An arginine on a strand marks the binding site on Prp, a ribosomal processing cysteine protease from Eubacteriales. The site also takes in a helix and a loop bearing lysine and serines. The binder was an antibody Fv, with heavy (HC) and light (LC) chains numbered sequentially. All structures and binding effects described here were computed, not measured.

Target: MINRIEFFKSGDMLTGFECKGHTGFADEGNDVLCAFISSACYLTANTITDVIKLDARASASDGYMSLRIKSSPEKAQDILNGLVLHMTELQKDYPQNIKVTISEV

Starting binder: VH: EVKLEESGGGLVQPGGSMKLSCAASGFTFSEYYMDWVRQSPEKGLEWVAEIDLETLNYATNYAESVKGRFTISRDDSRSVVYLQMNNLKPEDTGIYYCTGPSGRYWGQGTTLTVSS VL: DIVLTQSPASLAVSLGQRATISCRASESVNVILSRNRNWFQQKAGQPPKFLIYATKKLASGVPARFSGSGSGTDFSLIIHPVEEDDTAVYFCQQINLDYTTFGGGTKLEIK

Co-folded model of the target and the binder:
């Protein structure tokens, strides 16, 4: 059971993320961890779209969440780097259940 | 006032090529992604392609029906978006609109006809 | 890809009455994605005109007799009261992560 979060970047700027996990029959501990990850991702997406008000696209379904910024991402760097930090700290605590990657787009 | 003006449409034979241009003014062109959308009686409005701004690496996306045949590009210094269309098919016939910023404005369109 | 189904294809409404145009997405759209759902008005011989964005927000210069609503897979355009100037084709749109889709259009006529 692996929760995967992939951050996207363009040069030095983060531009979005994609979060994938398991659904259905999950271990009890994984259900709680999925909730933590989902809550952080929704907070980040809502902040970017509705508080910072950047042009962005978000998609969500059971076990899936993504956000892609479609305007200048500069004002989202602090919240996105905060999510990176949050997820990498969770990975340290749950190395068999969380994988964090950053990809150039 | 935001203005988008498409040009370059015309009659072309199947398998041919055509390049459309869209001149933009009235907004900071370089800060917005841009799209091409086409319209025909058979298919209605159909999104064709989009291109992001420079800070997003000018990333592009295409409708499956045109992927591999069409190329969207932009010149921020001239405030122009382009659509290079290769291997044209009769089903590509329609009015081609340039749209932005964020789909809020549409040009008047330029007509492409692909026919023998 | 997500498909948008508009209904009805054509609608005739008496002056001053209510017109309701429906759009259904083939997959569920949650509340975060509400900003991705728009409506356009196209009068004969003109390009589409931006009408409603983010499901229910009016574009600049659009009269208050236009409104939008929706949740889940369904969203609607409501015109009340209908005026003669509203004769047009109306299109719904959903902007997805890496592609955009339009509904098939609804022709509104004043009877």
């Amino acid at each position: 059971m692996i929760n995967r979060i992939e951050f996207f970047k363009s040069g030095d700027m983060l531009t979005g993320f994609e979060c994938k996990g398991h659904t259905g029959f999950a271990d009890e501990g994984n259900d709680v961890l999925c909730a933590f990850i989902s809550s952080a991702c929704y907070l980040t997406a809502n902040t970017i779209t509705d508080v910072i008000k950047l042009d962005a696209r978000a998609s969500a379904s059971d076990g899936y969440m993504s956000l892609r910024i479609k305007s200048s991402p500069e004002k989202a760097q602090d919240i996105l780097n905060g999510l990176v930090l949050h997820m990498t700290e969770l990975q340290k605590d749950y190395p068999q259940n969380i994988k964090v990657t950053i990809s150039e787009v | 006032e935001v203005k988008l003006e498409e040009s370059g449409g015309g009659l072309v034979q199947p398998g041919g090529s055509m390049k459309l241009s869209c001149a933009a003014s009235g907004f900071t062109f370089s800060e917005y992604y841009m799209d091409w959308v086409r319209q025909s009686p058979e298919k209605g409005l159909e999104w064709v392609a989009e291109i992001d701004l420079e800070t997003l690496n000018y990333a592009t996306n295409y409708a499956e029906s045109v992927k591999g045949r069409f190329t969207i590009s932009r010149d921020d210094s001239r405030s122009v978006v382009y659509l290079q269309m290769n291997n044209l098919k009769p089903e590509d016939t329609g009015i081609y609109y340039c749209t932005g910023p964020s789909g809020r404005y549409w040009g008047q369109g330029t007509t492409l006809t692909v026919s023998s | 890809d997500i498909v948008l189904t508009q209904s009805p294809a054509s609608l005739a409404v008496s002056l001053g009455q209510r017109a309701t145009i429906s759009c259904r997405a083939s997959e569920s759209v949650n509340v975060i994605l509400s900003r991705n759902r728009n409506w356009f008005q196209q009068k004969a011989g003109q390009p589409p005109k931006f009408l409603i964005y983010a499901t229910k927000k009016l574009a600049s210069g659009v009269p208050a007799r236009f409104s939008g609503s929706g949740s889940g897979t369904d969203f609607s355009l409501i015109i009340h009261p209908v005026e003669e100037d509203d004769t047009a084709v109306y299109f719904c749109q959903q902007i997805n992560l890496d592609y955009t889709t339009f509904g098939g259009g609804t022709k509104l006529e004043i009877k």

At the outset, HC Glu50 formed salt bridges with target Arg57 and Lys70. The LC lay along target Arg57 to Ser59 and reached Asp50 on the helix. Each variant was compared with the parent sequence, the best design up to that point.

## Variant 1

Glycine in place of HC Tyr33 and proline in place of HC Leu53 yielded a looser predicted binder. Pro53 still rested on target Ser71, but Gly33 hardly reached target Lys70, which the tyrosine had covered. New HC contacts with target Ser71 and Ser72 apparently did not offset this and the reduced LC packing.

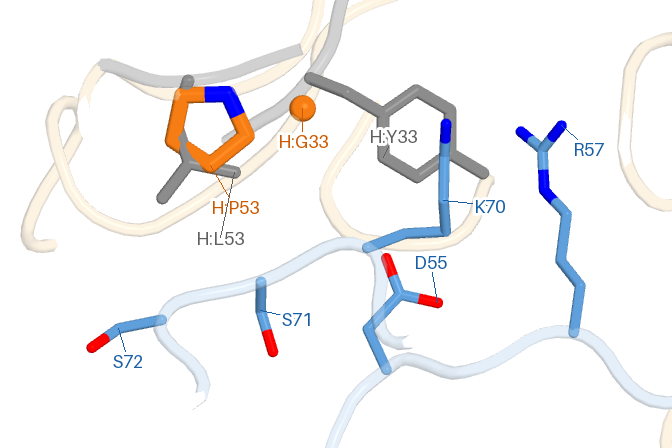
Changes to HC Gly33 and Pro53 near target Lys70 and Ser71, with old side chains gray, new ones orange and target residues blue. Dashes in these pictures mark polar contacts in a single prediction; the discussion ignores those that don't recur across predictions.

## Variant 2

With tyrosine in place of LC Leu97 and glutamine in place of LC Asp98, predicted binding worsened sharply. Leu97 had lain along target Arg57 to Ser59, hydrogen-bonding to Arg57 through its backbone. Tyr97 met only target Arg68, Gln98 made no lasting contact, and the pose shifted, suggesting that the ring fitted poorly.

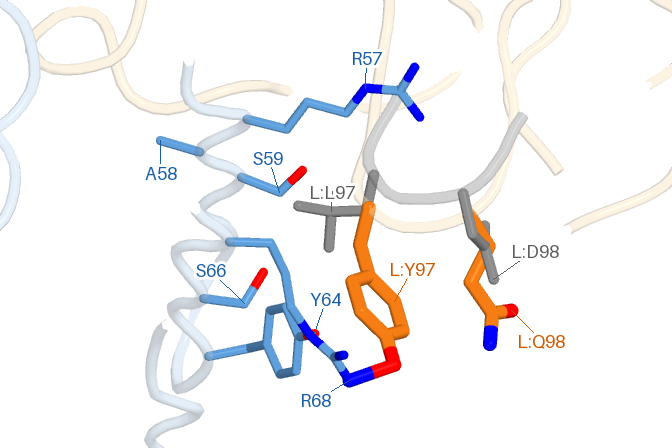
Changes to LC Tyr97 and Gln98, with target Arg57 to Ser59 and Arg68.

## Variant 3

Grafting phenylalanine in place of HC Tyr33 and isoleucine in place of LC Leu97 onto the parent sequence loosened its predicted grip. Phe33 still covered target Lys70. Ile97 touched more of the target but lost the backbone hydrogen bond to target Arg57. Either its branching or the missing tyrosine hydroxyl could have been responsible.

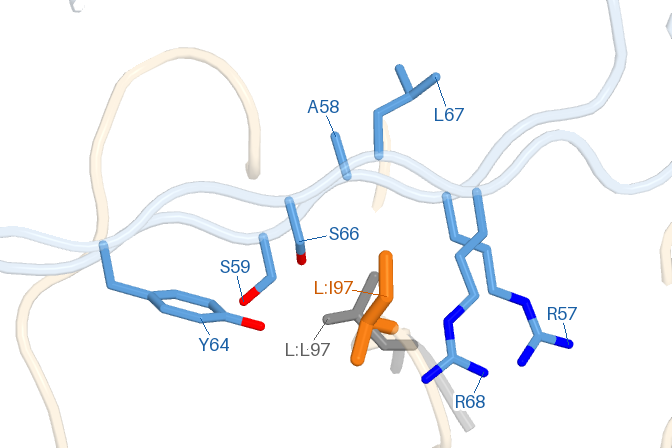
The change to LC Ile97, with target Arg57 to Ser59, Ser66 and Arg68.

## Variant 4

Leucine in place of HC Thr55 and aspartate in place of LC Ile95 yielded a much looser predicted binder. Leu55 added packing on target Pro73, and Asp95 a salt bridge with target Arg57. However, HC Asn57 lost its hydrogen bond to target Ser10, and LC packing thinned. Stripping water from the new carboxylate may also have been costly.

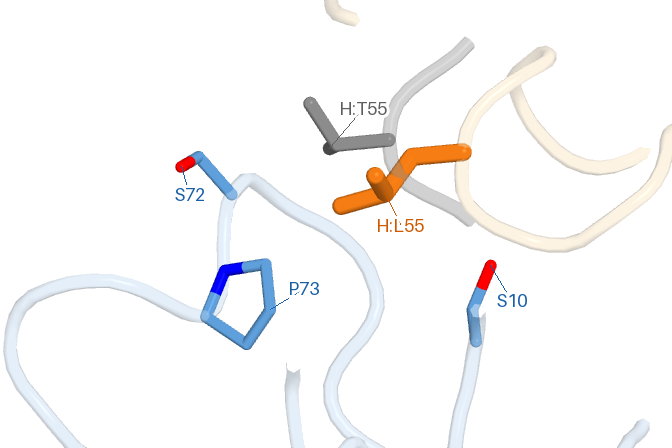
The change to HC Leu55, with target Ser10, Ser72 and Pro73.

## Variant 5

With leucine in place of HC Tyr33, glycine in place of HC Leu53, valine in place of HC Asn57 and glutamine in place of LC Leu97, predicted binding worsened greatly. All the original residues had touched the target. The complex could not be modelled reliably, leaving the cause unresolved.

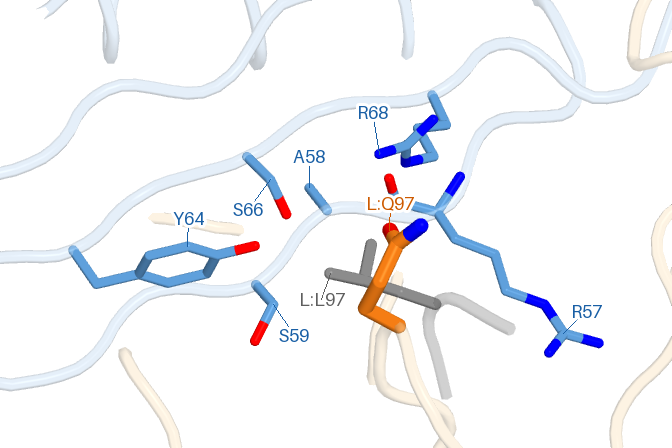
The change to LC Gln97, with target Arg57 to Ser59.

## Variant 6

Introducing isoleucine in place of HC Leu53 and proline in place of LC Leu33 loosened the predicted grip. Ile53 preserved the contact with target Ser71, whereas Pro33 gave up the leucine's packing on target Ala58 and Ser59, making it the likelier cause.

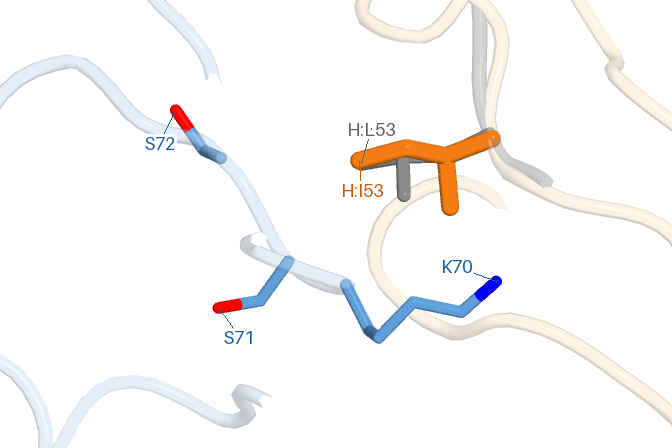
The change to HC Ile53, with target Lys70 to Ser72.

## Variant 7

Serine in place of LC Leu33 and lysine in place of LC Arg35 yielded a tighter predicted binder, which became the parent sequence. Ser33 traded packing for a hydrogen bond to the backbone of target Ala58, suggesting that this strand suited a polar neighbor. Lys35 kept the salt bridge with target Asp50 and added packing on target Thr49.

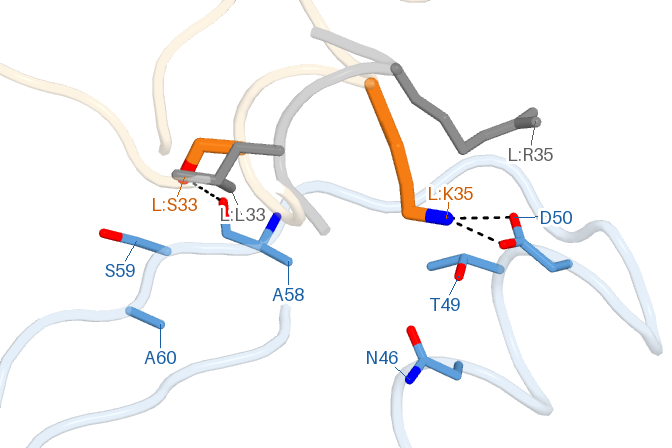
Changes to LC Ser33 and Lys35, with target Thr49, Asp50 and Ala58.

## Variant 8

With glycine in place of HC Leu53, aspartate in place of HC Ser102, arginine in place of LC Ser33 and glycine in place of LC Ile95, predicted binding fell steeply. No dependable pose emerged. The glycines removed side chains that had packed on target Ser71 and Arg57, and Asp102 may have repelled target Asp55.

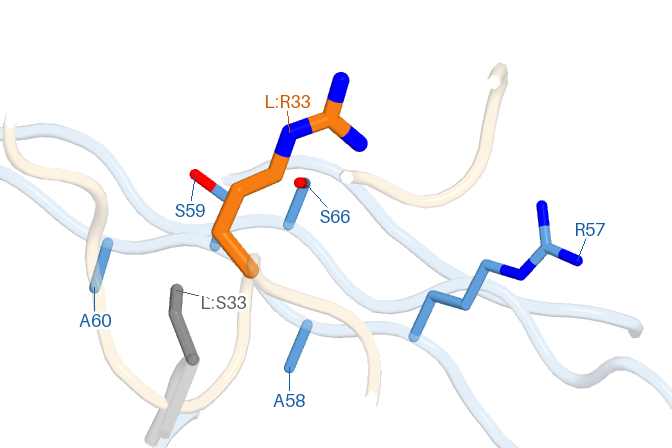
The change to LC Arg33, overlaid on the parent pose near target Arg57 to Ala60.

## Variant 9

Grafting arginine in place of HC Glu50, LC Ile32 and LC Ser33, plus isoleucine in place of HC Pro101, greatly loosened the predicted grip. The pose was again uncertain. Reversing the charge of Glu50, the partner of target Arg57 and Lys70, plausibly caused repulsion, though this change was not isolated.

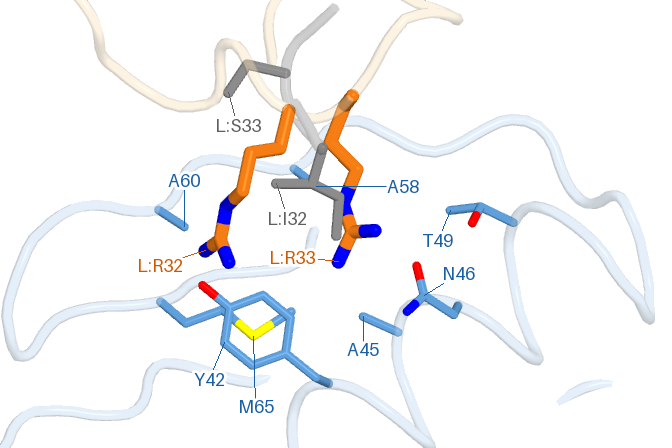
Changes to LC Arg32 and Arg33, overlaid on the parent pose near target Tyr42 and Ala58.

## Variant 10

Leucine in place of HC Asp52 and methionine in place of LC Ile95 yielded a tighter predicted binder, and both were carried forward. Leu52 exchanged a salt bridge with target Lys70 for packing, while Met95 stayed against target Arg57. The long stems of these basic residues probably suited nonpolar cover. LC Leu97 switched its backbone hydrogen bond from Arg57 to Lys70 and also reached target Ser66 and Arg68.

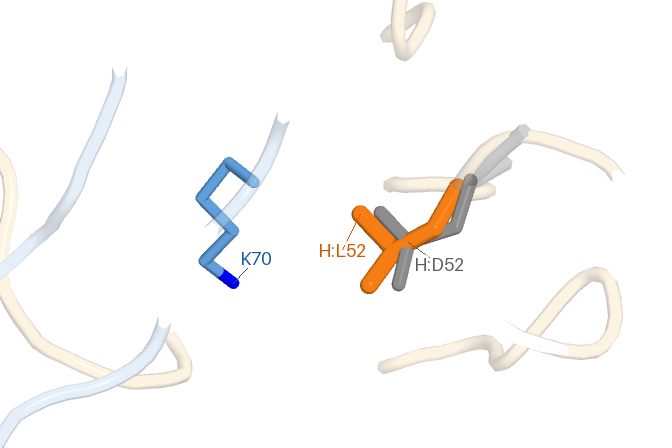
The change to HC Leu52, with target Lys70.

## Variant 11

With threonine in place of LC Asn30 and glutamine in place of LC Leu97, predicted binding worsened. Thr30 lost the contact with target Ser59. Gln97 hydrogen-bonded to that serine but no longer packed along target Arg57 to Ser59, suggesting that nonpolar coverage mattered more there.

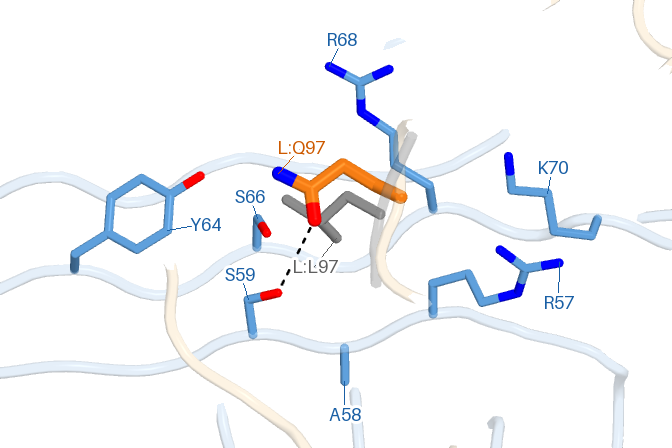
The change to LC Gln97, with target Arg57 to Ser59, Arg68 and Lys70.

## Variant 12

Introducing leucine in place of LC Asn30 and tyrosine in place of LC Lys35 loosened the predicted grip. Leu30 made no steady contact. Tyr35 lay against target Thr49 and Asp50 but could not replace the lysine's salt bridge, probably the greater loss.

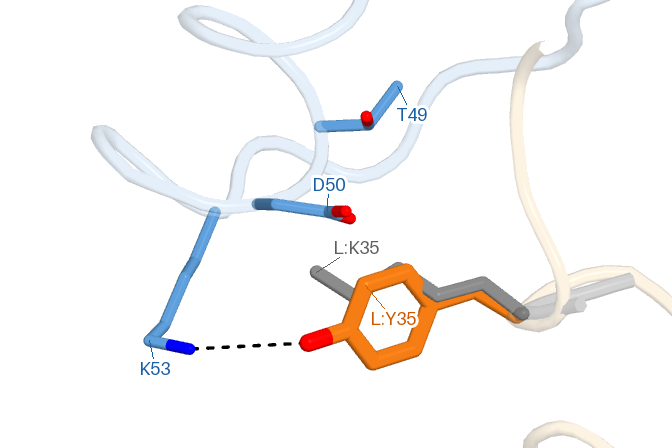
The change to LC Tyr35, with target Thr49, Asp50 and Lys53.

## Variant 13

Serine in place of LC Asn30 and leucine in place of LC Met95 yielded a predicted binder about equivalent to the parent sequence, which was retained. Ser30 left target Ser59 and only grazed Ala60, while Leu95 maintained packing on target Arg57. The Asn30 contact therefore seemed dispensable.

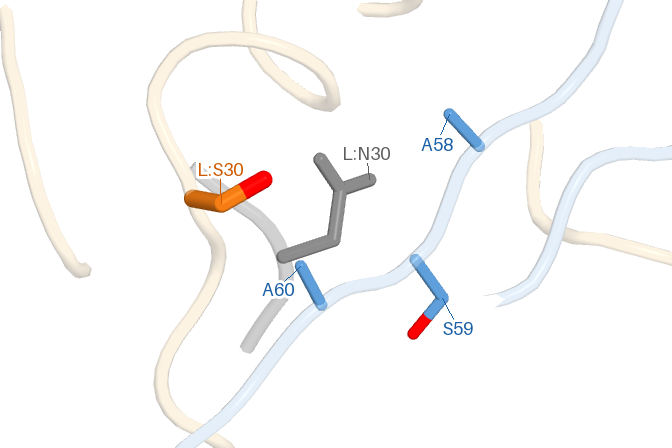
The change to LC Ser30, with target Ala58 to Ala60.

## Variant 14

With serine in place of HC Asn57 and leucine in place of LC Asn96, predicted binding roughly held, and neither change was kept. Ser57 still hydrogen-bonded to target Ser10 but not Val105, and Leu96 lost the backbone bond to target Arg57. A new hydrogen bond from LC Asn36 to the target Ala56 backbone may have compensated.

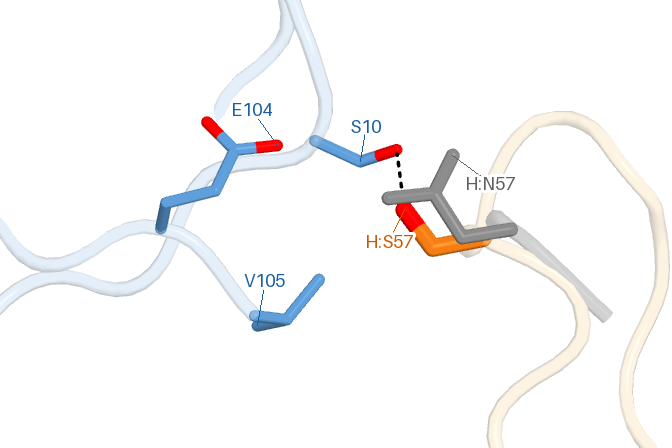
The change to HC Ser57, with target Ser10, Glu104 and Val105.

## Variant 15

Grafting proline in place of HC Leu53, glutamate in place of LC Ser33, threonine in place of LC Asn36 and glycine in place of LC Asn96 improved the predicted grip, and all were kept. Ser33 no longer had a steady contact in the parent sequence, whereas the longer Glu33 hydrogen-bonded to target Ser59 and the Ala60 backbone. Gly96 preserved the backbone bond to target Arg57, and Thr36 remained peripheral. Pro53 stayed on target Ser71, and HC Glu31 gained a backbone bond with target Ser72, as in variant 1. Individual contributions could not be separated.

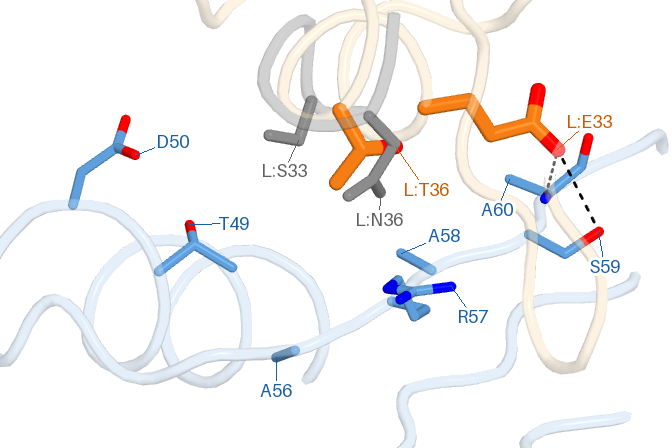
Changes to LC Glu33 and Thr36, with target Ala56 to Ala60.

## Overall design and site preferences

Variant 15 was the best design, with a confidently modelled interface and far better predicted binding than the starting binder.

Final binder: VH: EVKLEESGGGLVQPGGSMKLSCAASGFTFSEYYMDWVRQSPEKGLEWVAEILPETLNYATNYAESVKGRFTISRDDSRSVVYLQMNNLKPEDTGIYYCTGPSGRYWGQGTTLTVSS VL: DIVLTQSPASLAVSLGQRATISCRASESVNVIESKTRNWFQQKAGQPPKFLIYATKKLASGVPARFSGSGSGTDFSLIIHPVEEDDTAVYFCQQMGLDYTTFGGGTKLEIK

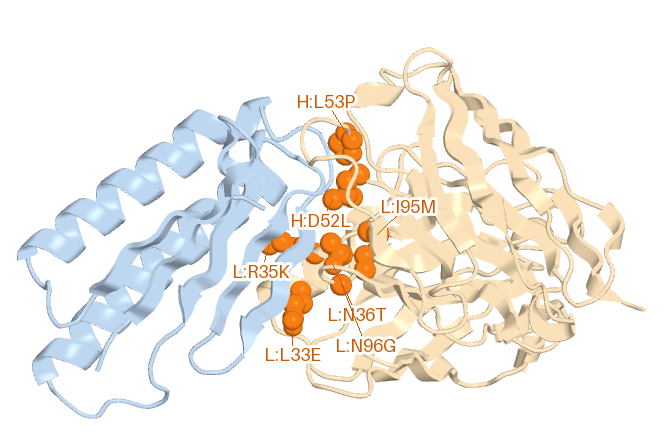
The final complex, with target pale blue, binder pale orange and side chains differing from the start as orange spheres.

The predictions favored surrounding target Arg57 and Lys70 with an acid at HC 50, tyrosine at HC 33, and aliphatic side chains at HC 52 and LC 95. They also favored leucine at LC 97 along the target strand, a hydrogen-bonding side chain at LC 33, and a positive charge at LC 35 opposite target Asp50. Asparagine or serine at HC 57 suited target Ser10.

Because changes came in groups, the cautions are inferences. The predictions argued against replacing HC Tyr33 or LC Leu97, removing the charge at LC 35, placing aspartate at LC 95, and combining several disruptive changes, such as glycines or arginines at packing positions.